# Varying a nanobody against an LprI-like protein

The target is the lysozyme inhibitor LprI-like N-terminal domain-containing protein from the Rhizobium/Agrobacterium group.

Target sequence: MTPVSRLIMLAGFGVMSSGHGVLAQALDCKDPKTQSDMTACAVQDFDAADKAMNAQWKITRKVFVEQDATLDDDLKGAEKALLKAQRAWIDYRDGQCEAQGFYVRGGTMEPMEVAACKAEMTKTRTKELKSLAETR

Starting nanobody, numbered sequentially along the chain: QLQLQESGPGLVKPSETLSLTCTVSGGSVSTRDMAWGWIRQPPGKGLEWIGHIDHSGSTIYNPSLENRVTISVDTSKNQFSLKLSSVTAADTAVYYCARVKSKFGLLQHRGQGTLVTVSS

Co-folded model of the target and the binder:
């Protein structure tokens, strides 16, 4: 019987269970503490923008599916065109923002620049998707 | 066409204040939804963000420099400026002024850069 197993965890539970979370400072994007916090905040802004876009995507796609349902078979294609546009736009965003990152290549600013670019483009796309869903 | 041009002393003594001005032509420092900022590249290193100021006067600074940095705008001259206090040799870098779009960056335009050496 080895006493070395999980029982050492009693003395180090806080360390082991918090070894990941406690070793990382809490991120506060209203008052970032380091330059790496600034990058993490840009990533968080992109993650939030991406989630908002995906929520709007579901709404906009449903509108286009419903439009197709009102069309004769030889006139359908609204959802397919919308999906083609969204796939092309994702590739465009990712390529554009990678290119934008090269203005600050090799420094700690590059990942922050890329994430900020993606966030801004994604917020703009969400507005475009919302406009497409605002039919009568 | 937007152009940004840095100006200021190329040599600054340790403990003094580094002061640079960026002159904007082909655009306005009062443009809404844009901010005006400074980045720098120390010798042999990558680019580092310093901070920016928007049309309303709201500033965001790199937290590692925050207590030493002041960025301001002079709308009458269509200029913005950087003051970095209490400089050391670590502040030797090429300094660029820039136009940025978002709160945490997104470089739109960058000036040519000016080398500032901190030396006795």
């Amino acid at each position: 019987m080895t006493p070395v197993s999980r029982l050492i965890m009693l003395a180090g539970f806080g360390v082991m269970s918090s070894g990941h979370g406690v070793l990382a400072q809490a991120l506060d994007c209203k008052d970032p503490k380091t330059q790496s916090d600034m990058t993490a905040c840009a990533v968080q802004d992109f993650d939030a923008a991406d989630k908002a876009m995906n929520a709007q995507w579901k709404i906009t796609r449903k509108v286009f599916v419903e439009q197709d349902a009102t069309l004769d078979d030889d006139l359908k294609g609204a959802e397919k065109a919308l999906l083609k546009a969204q796939r092309a736009w994702i590739d465009y965003r990712d390529g554009q923002c990678e290119a934008q990152g090269f203005y600050v290549r090799g420094g700690t600013m590059e990942p922050m620049e890329v994430a900020a670019c993606k966030a801004e483009m994604t917020k703009t796309r969400t507005k475009e998707l919302k406009s497409l869903a605002e039919t009568r | 066409q937007l152009q940004l041009q840095e100006s200021g002393p190329g040599l600054v003594k340790p403990s003094e204040t580094l002061s640079l001005t960026c002159t904007v032509s082909g655009g306005s420092v009062s443009t809404r939804d844009m901010a005006w900022g400074w980045i720098r590249q120390p010798p042999g290193k990558g680019l580092e963000w310093i901070g920016h100021i928007d049309h309303s006067g709201s500033t965001i600074y790199n937290p590692s420099l925050e207590n030493r940095v002041t960025i301001s705008v002079d709308t009458s001259k269509n200029q913005f400026s950087l003051k970095l206090s209490s400089v050391t040799a670590a502040d030797t870098a090429v300094y660029y002024c820039a136009r940025v779009k978002s709160k945490f960056g997104l470089l739109q335009h960058r000036g040519q850069g000016t080398l500032v050496t901190v030396s006795s």

All structures and effects on binding here are computed, not measured.

## Step 1: L106Y

The CDR3 mutation L106Y improves predicted binding. The starting nanobody cannot be placed reliably on the target, but with tyrosine it settles into position. Y106 lies against the target's helical residues Q100, A116, C117 and E120, and makes a backbone hydrogen bond to target E113. A broad aromatic ring probably covers this partly polar patch better than leucine can. This variant becomes the template, the design that further mutations build on.

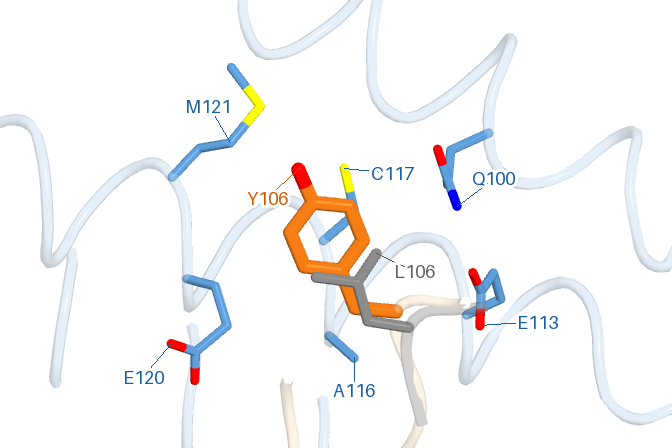
L106Y beside target Q100, E113, A116, C117 and E120, with the old side chain in gray, the new one in orange and target residues in blue. Here and below, any dashes link polar atoms that lie close in one sampled model; the description keeps to bonds found in a majority of the models.

## Step 2: F104R

With F104R in CDR3, predicted binding is sharply reduced. In the template, F104 rests on target M38, C41, A42 and M112, a largely nonpolar group of helical residues. The arginine variant has no dependable docked structure, plausibly because a charged group is costly to bury on such a greasy surface. The template keeps F104.

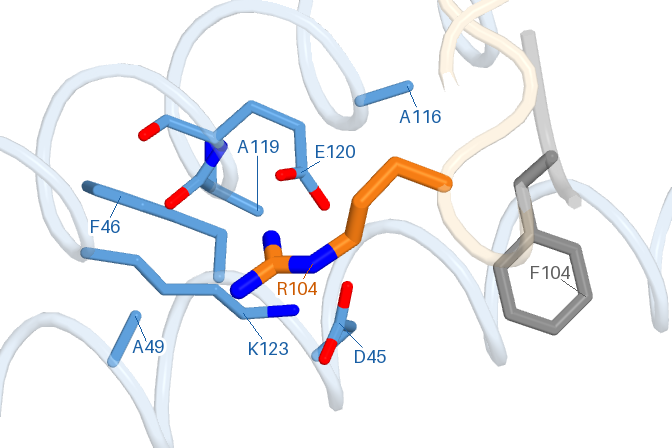
F104R laid onto the template's pose, with target D45, F46, A116 and E120.

## Step 3: G105N

Changing the next CDR3 residue, G105N, is predicted to destabilize the complex severely. G105 only grazes target E113 and A116, yet with asparagine the nanobody's placement becomes uncertain. There may be little room for a side chain here, or the loop may need backbone angles that glycine adopts most easily. Glycine stays.

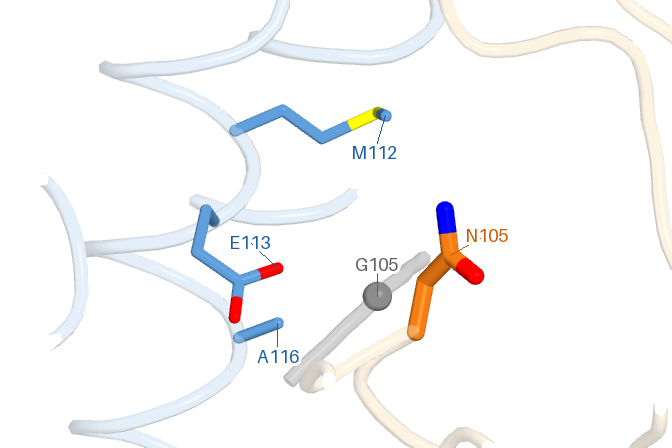
G105N superimposed on the template's pose, near target M112, E113 and A116.

## Step 4: K101G + G105D + Y106F

The CDR3 combination K101G + G105D + Y106F is expected to be a much weaker binder, and is dropped. It removes the lysine that meets target E120, puts an acid where G105 approached target E113, and strips the hydroxyl from Y106. No convincing complex emerges. Losing a positive charge and adding a negative one seems a poor match for these glutamates, though no single mutation can be blamed.

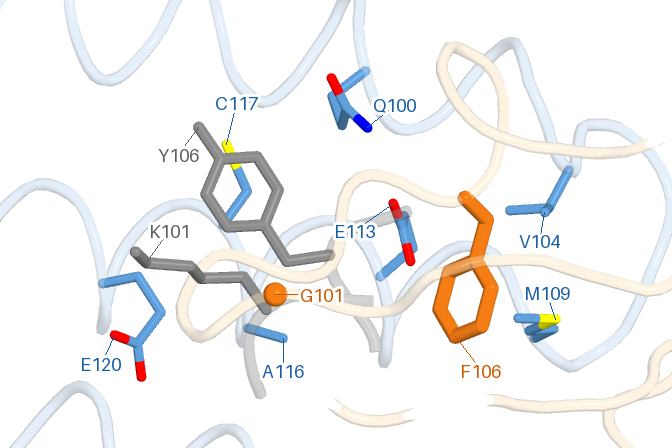
Y106F and K101G laid onto the template's pose, with target Q100, E113, A116, C117 and E120.

## Step 5: M34P + A35Y + I60K

Predicted binding is essentially unchanged by M34P + A35Y + I60K. Binder positions 34 and 35, in CDR1, make no lasting contact with the target before or after. In CDR2, K60 leans on target M38 as isoleucine did, presumably through the hydrocarbon part of its side chain. Binder F104 also gains a contact with target D45, but the set brings no net benefit and is not adopted.

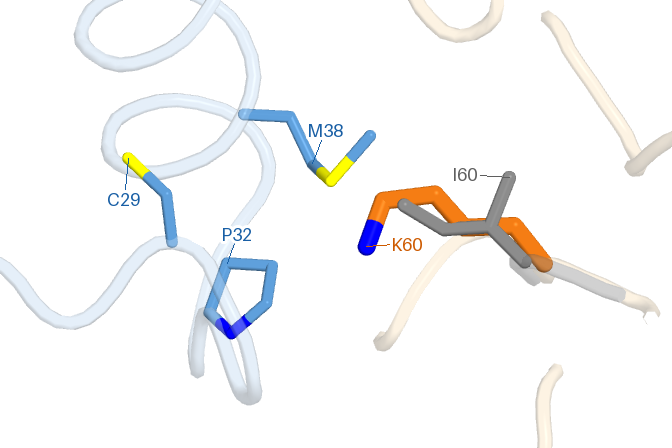
I60K with target C29, P32 and M38.

## Step 6: S102Y + Y106D + L107V

S102Y + Y106D + L107V, all in CDR3, is far inferior by the score. In the template, S102 touches target E120, Y106 covers the neighboring patch, and L107 forms backbone hydrogen bonds with target Q100 and E113. The variant cannot be docked with confidence. Trading a ring for an acid beside target E120 is a likely cause, although bulk at 102 or branching at 107 could also interfere. None of these mutations is kept.

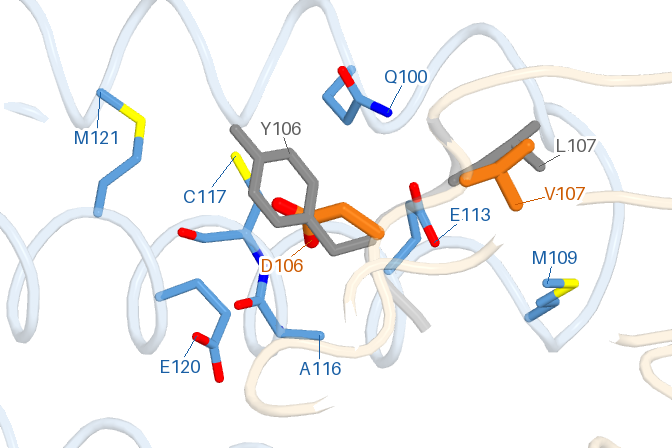
Y106D and L107V overlaid on the template's pose, with target Q100, M109, E113 and E120.

## Step 7: K101H

K101H, early in CDR3, greatly reduces predicted binding. K101 reaches target E120, whereas the histidine variant has no well-defined binding position. Histidine is shorter and mostly uncharged at neutral pH, so it probably lacks both the reach and the charge that suit a glutamate partner. The template retains lysine.

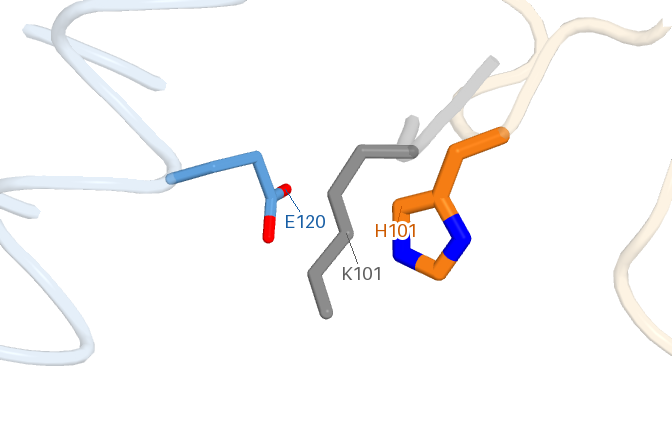
K101H next to target E120.

## Step 8: Y106V

A much weaker binder is expected from Y106V. Tyrosine spans target Q100, A116, C117 and E120, while valine, like the original leucine, leaves the docking unresolved. Hydrophobicity alone appears insufficient here, and the size and shape of the side chain likely matter. Y106 remains.

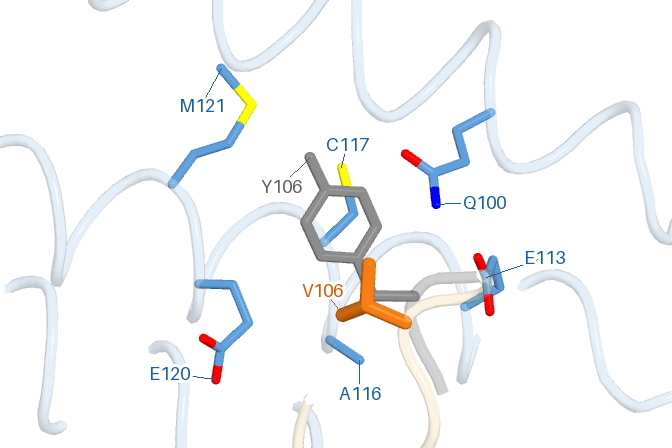
Y106V among target Q100, A116, C117 and E120.

## Step 9: K103F

The CDR3 variant K103F is inferior to the template by the score. K103 only brushes target C29, and phenylalanine finds no consistent partner. Farther away, the binder's framework residue P63 loses its contact with target M38. That suggests a shift in how the nanobody sits, with no new packing to compensate. The mutation is set aside.

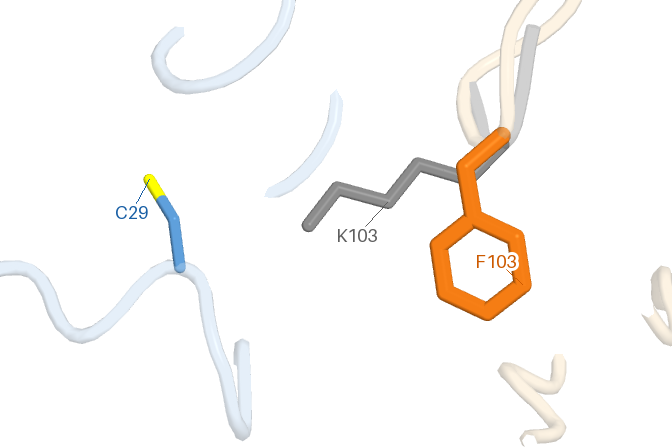
K103F with target C29.

## Step 10: S102G

With S102G in CDR3, predicted binding is greatly improved. Serine sat against target E120, which glycine hardly reaches. Elsewhere, binder F104 gains contact with target D45, and framework E66 is no longer close to the similarly charged target D31, although Y106 loses its backbone hydrogen bond to target E113.

The benefit therefore looks indirect: glycine may let the loop relax into a better fit. The D45 contact is unlikely to be the whole explanation, since it also appears in step 5. S102G joins L106Y in the template.

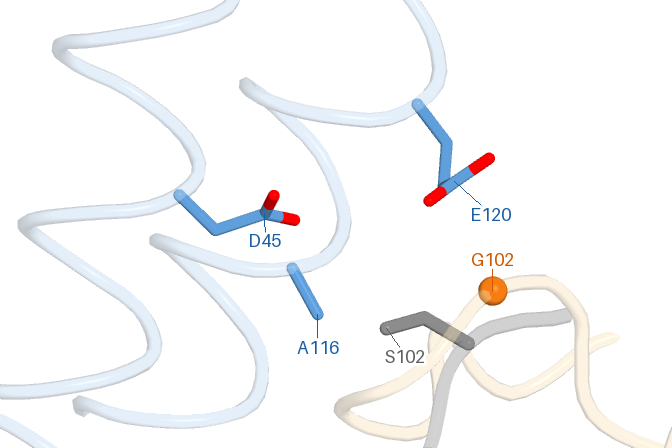
S102G with target D45, A116 and E120.

## Step 11: Q108L

Q108L, near the end of CDR3, is predicted to destabilize the complex substantially. Neither glutamine nor leucine makes a persistent contact with the target, so the contacts do not explain the result. Q108 is retained.

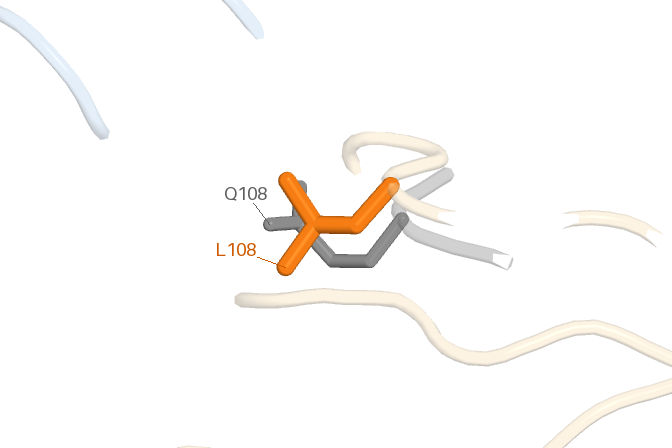
Q108L, with no target residue near enough to be drawn.

## Step 12: K101H

On the template that now carries G102, K101H reduces predicted binding steeply. Lysine still lies against target E120, and histidine again yields no trustworthy complex. The preference for lysine thus holds with either serine or glycine next door, and K101 stays.

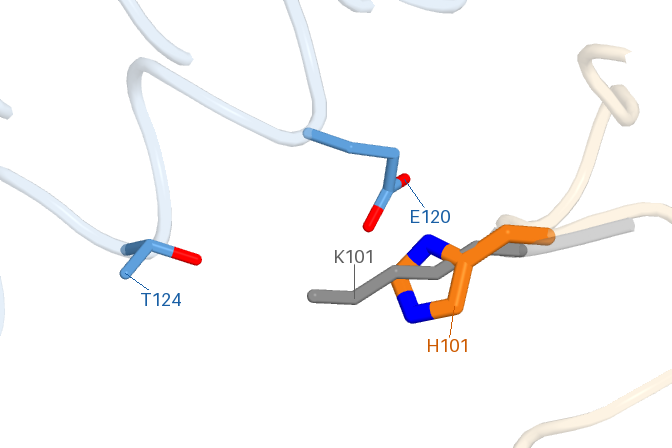
K101H with target E120 and T124.

## Step 13: K101F + Y106H + L107I

K101F + Y106H + L107I is expected to bind far more weakly, and is discarded. It alters the lysine facing target E120, the tyrosine over target A116 and C117, and the leucine with backbone hydrogen bonds to target Q100 and E113. No reliable binding mode remains. Single substitutions at 101 and 106 are already damaging, so those positions are reasonable suspects, while the effect of L107I alone is unknown.

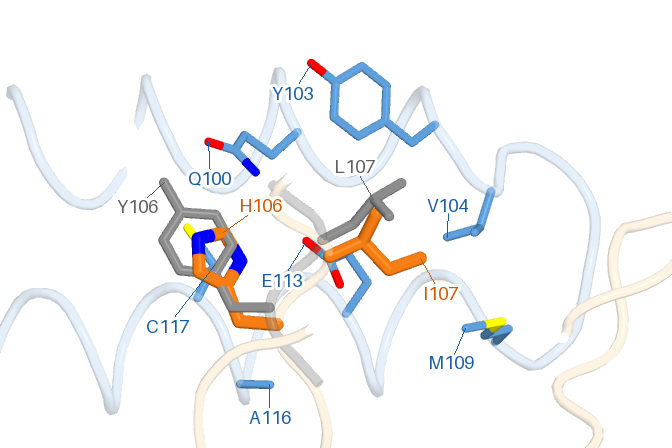
Y106H and L107I with target Q100, E113, A116 and C117.

## Step 14: Y106N

By the score, Y106N is far inferior to the template. Tyrosine's packing against target Q100, A116, C117 and E120 gives way to an uncertain placement. Asparagine can form hydrogen bonds but offers little surface. Together with leucine and valine, it points to a need for a large ring, so the template keeps tyrosine.

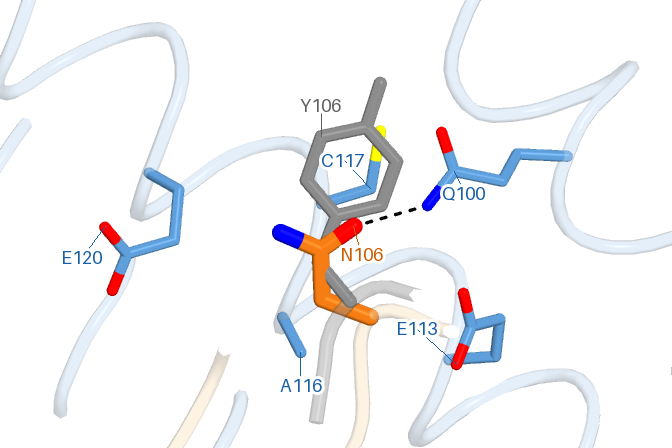
Y106N beside target Q100, E113, A116, C117 and E120.

## Step 15: I60K + K103E + F104Y

Spanning CDR2 and CDR3, I60K + K103E + F104Y is predicted to stabilize the complex. K60 preserves the contact with target M38. Y104 covers the same target residues as phenylalanine did (M38, C41, A42, D45 and M112), and its hydroxyl may suit the polar edge of that patch. K103 lightly touched target E120, whereas E103 sits near target D45, a pairing that should be repulsive.

The contacts offer no clear reason for the gain, and no variant isolates any of these mutations. All three are carried forward.

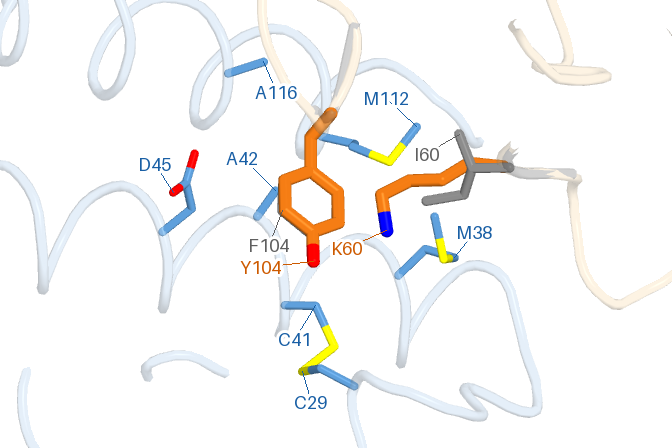
F104Y and I60K with target M38, C41, A42, D45 and M112.

## The resulting design

The best design overall carries I60K + S102G + K103E + F104Y + L106Y. Its interface is modelled with confidence, and it is expected to be a much stronger binder than the starting nanobody.

Final sequence: QLQLQESGPGLVKPSETLSLTCTVSGGSVSTRDMAWGWIRQPPGKGLEWIGHIDHSGSTKYNPSLENRVTISVDTSKNQFSLKLSSVTAADTAVYYCARVKGEYGYLQHRGQGTLVTVSS

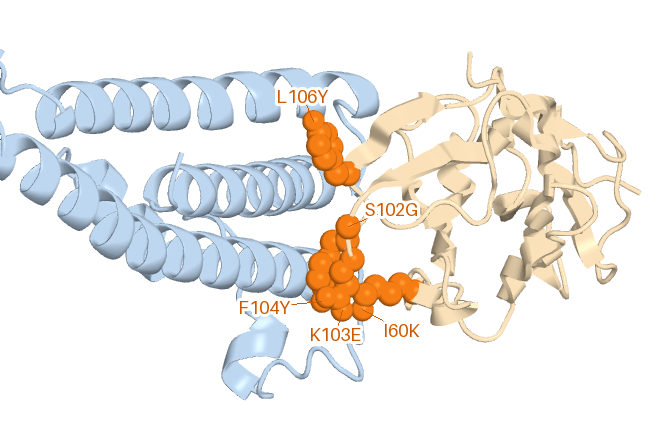
The whole final complex, with the target in pale blue, the binder in pale orange and side chains that differ from the start as orange spheres.

## What this target wants from a binder

The predictions favor a CDR3 that lays aromatic rings on the target's helices. Position 104 takes phenylalanine or tyrosine against target M38, C41, A42 and M112. Position 106 prefers tyrosine against target Q100, A116, C117 and E120, although phenylalanine and histidine appear there only alongside other mutations. Around these rings, the favored residues are lysine at 101, facing target E120, and glycine at 102 and 105. L107 adds backbone hydrogen bonds to target Q100 and E113.

The framework shares the modelled interface, though its contacts are not varied here. Binder I39, L47 and W49 provide nonpolar surface for target M38, V104, M109 and M112, and L47 also pairs its backbone with that of target T108. Binder P63 meets the target's P32 to T34 loop. In CDR2, either isoleucine or lysine at 60 can rest on target M38.

The predictions argue against arginine at 104, smaller nonaromatic residues at 106, histidine at 101 and added bulk at 105. They also disfavor phenylalanine at 103 and leucine at 108, so even a position with little or no target contact is not necessarily free to change.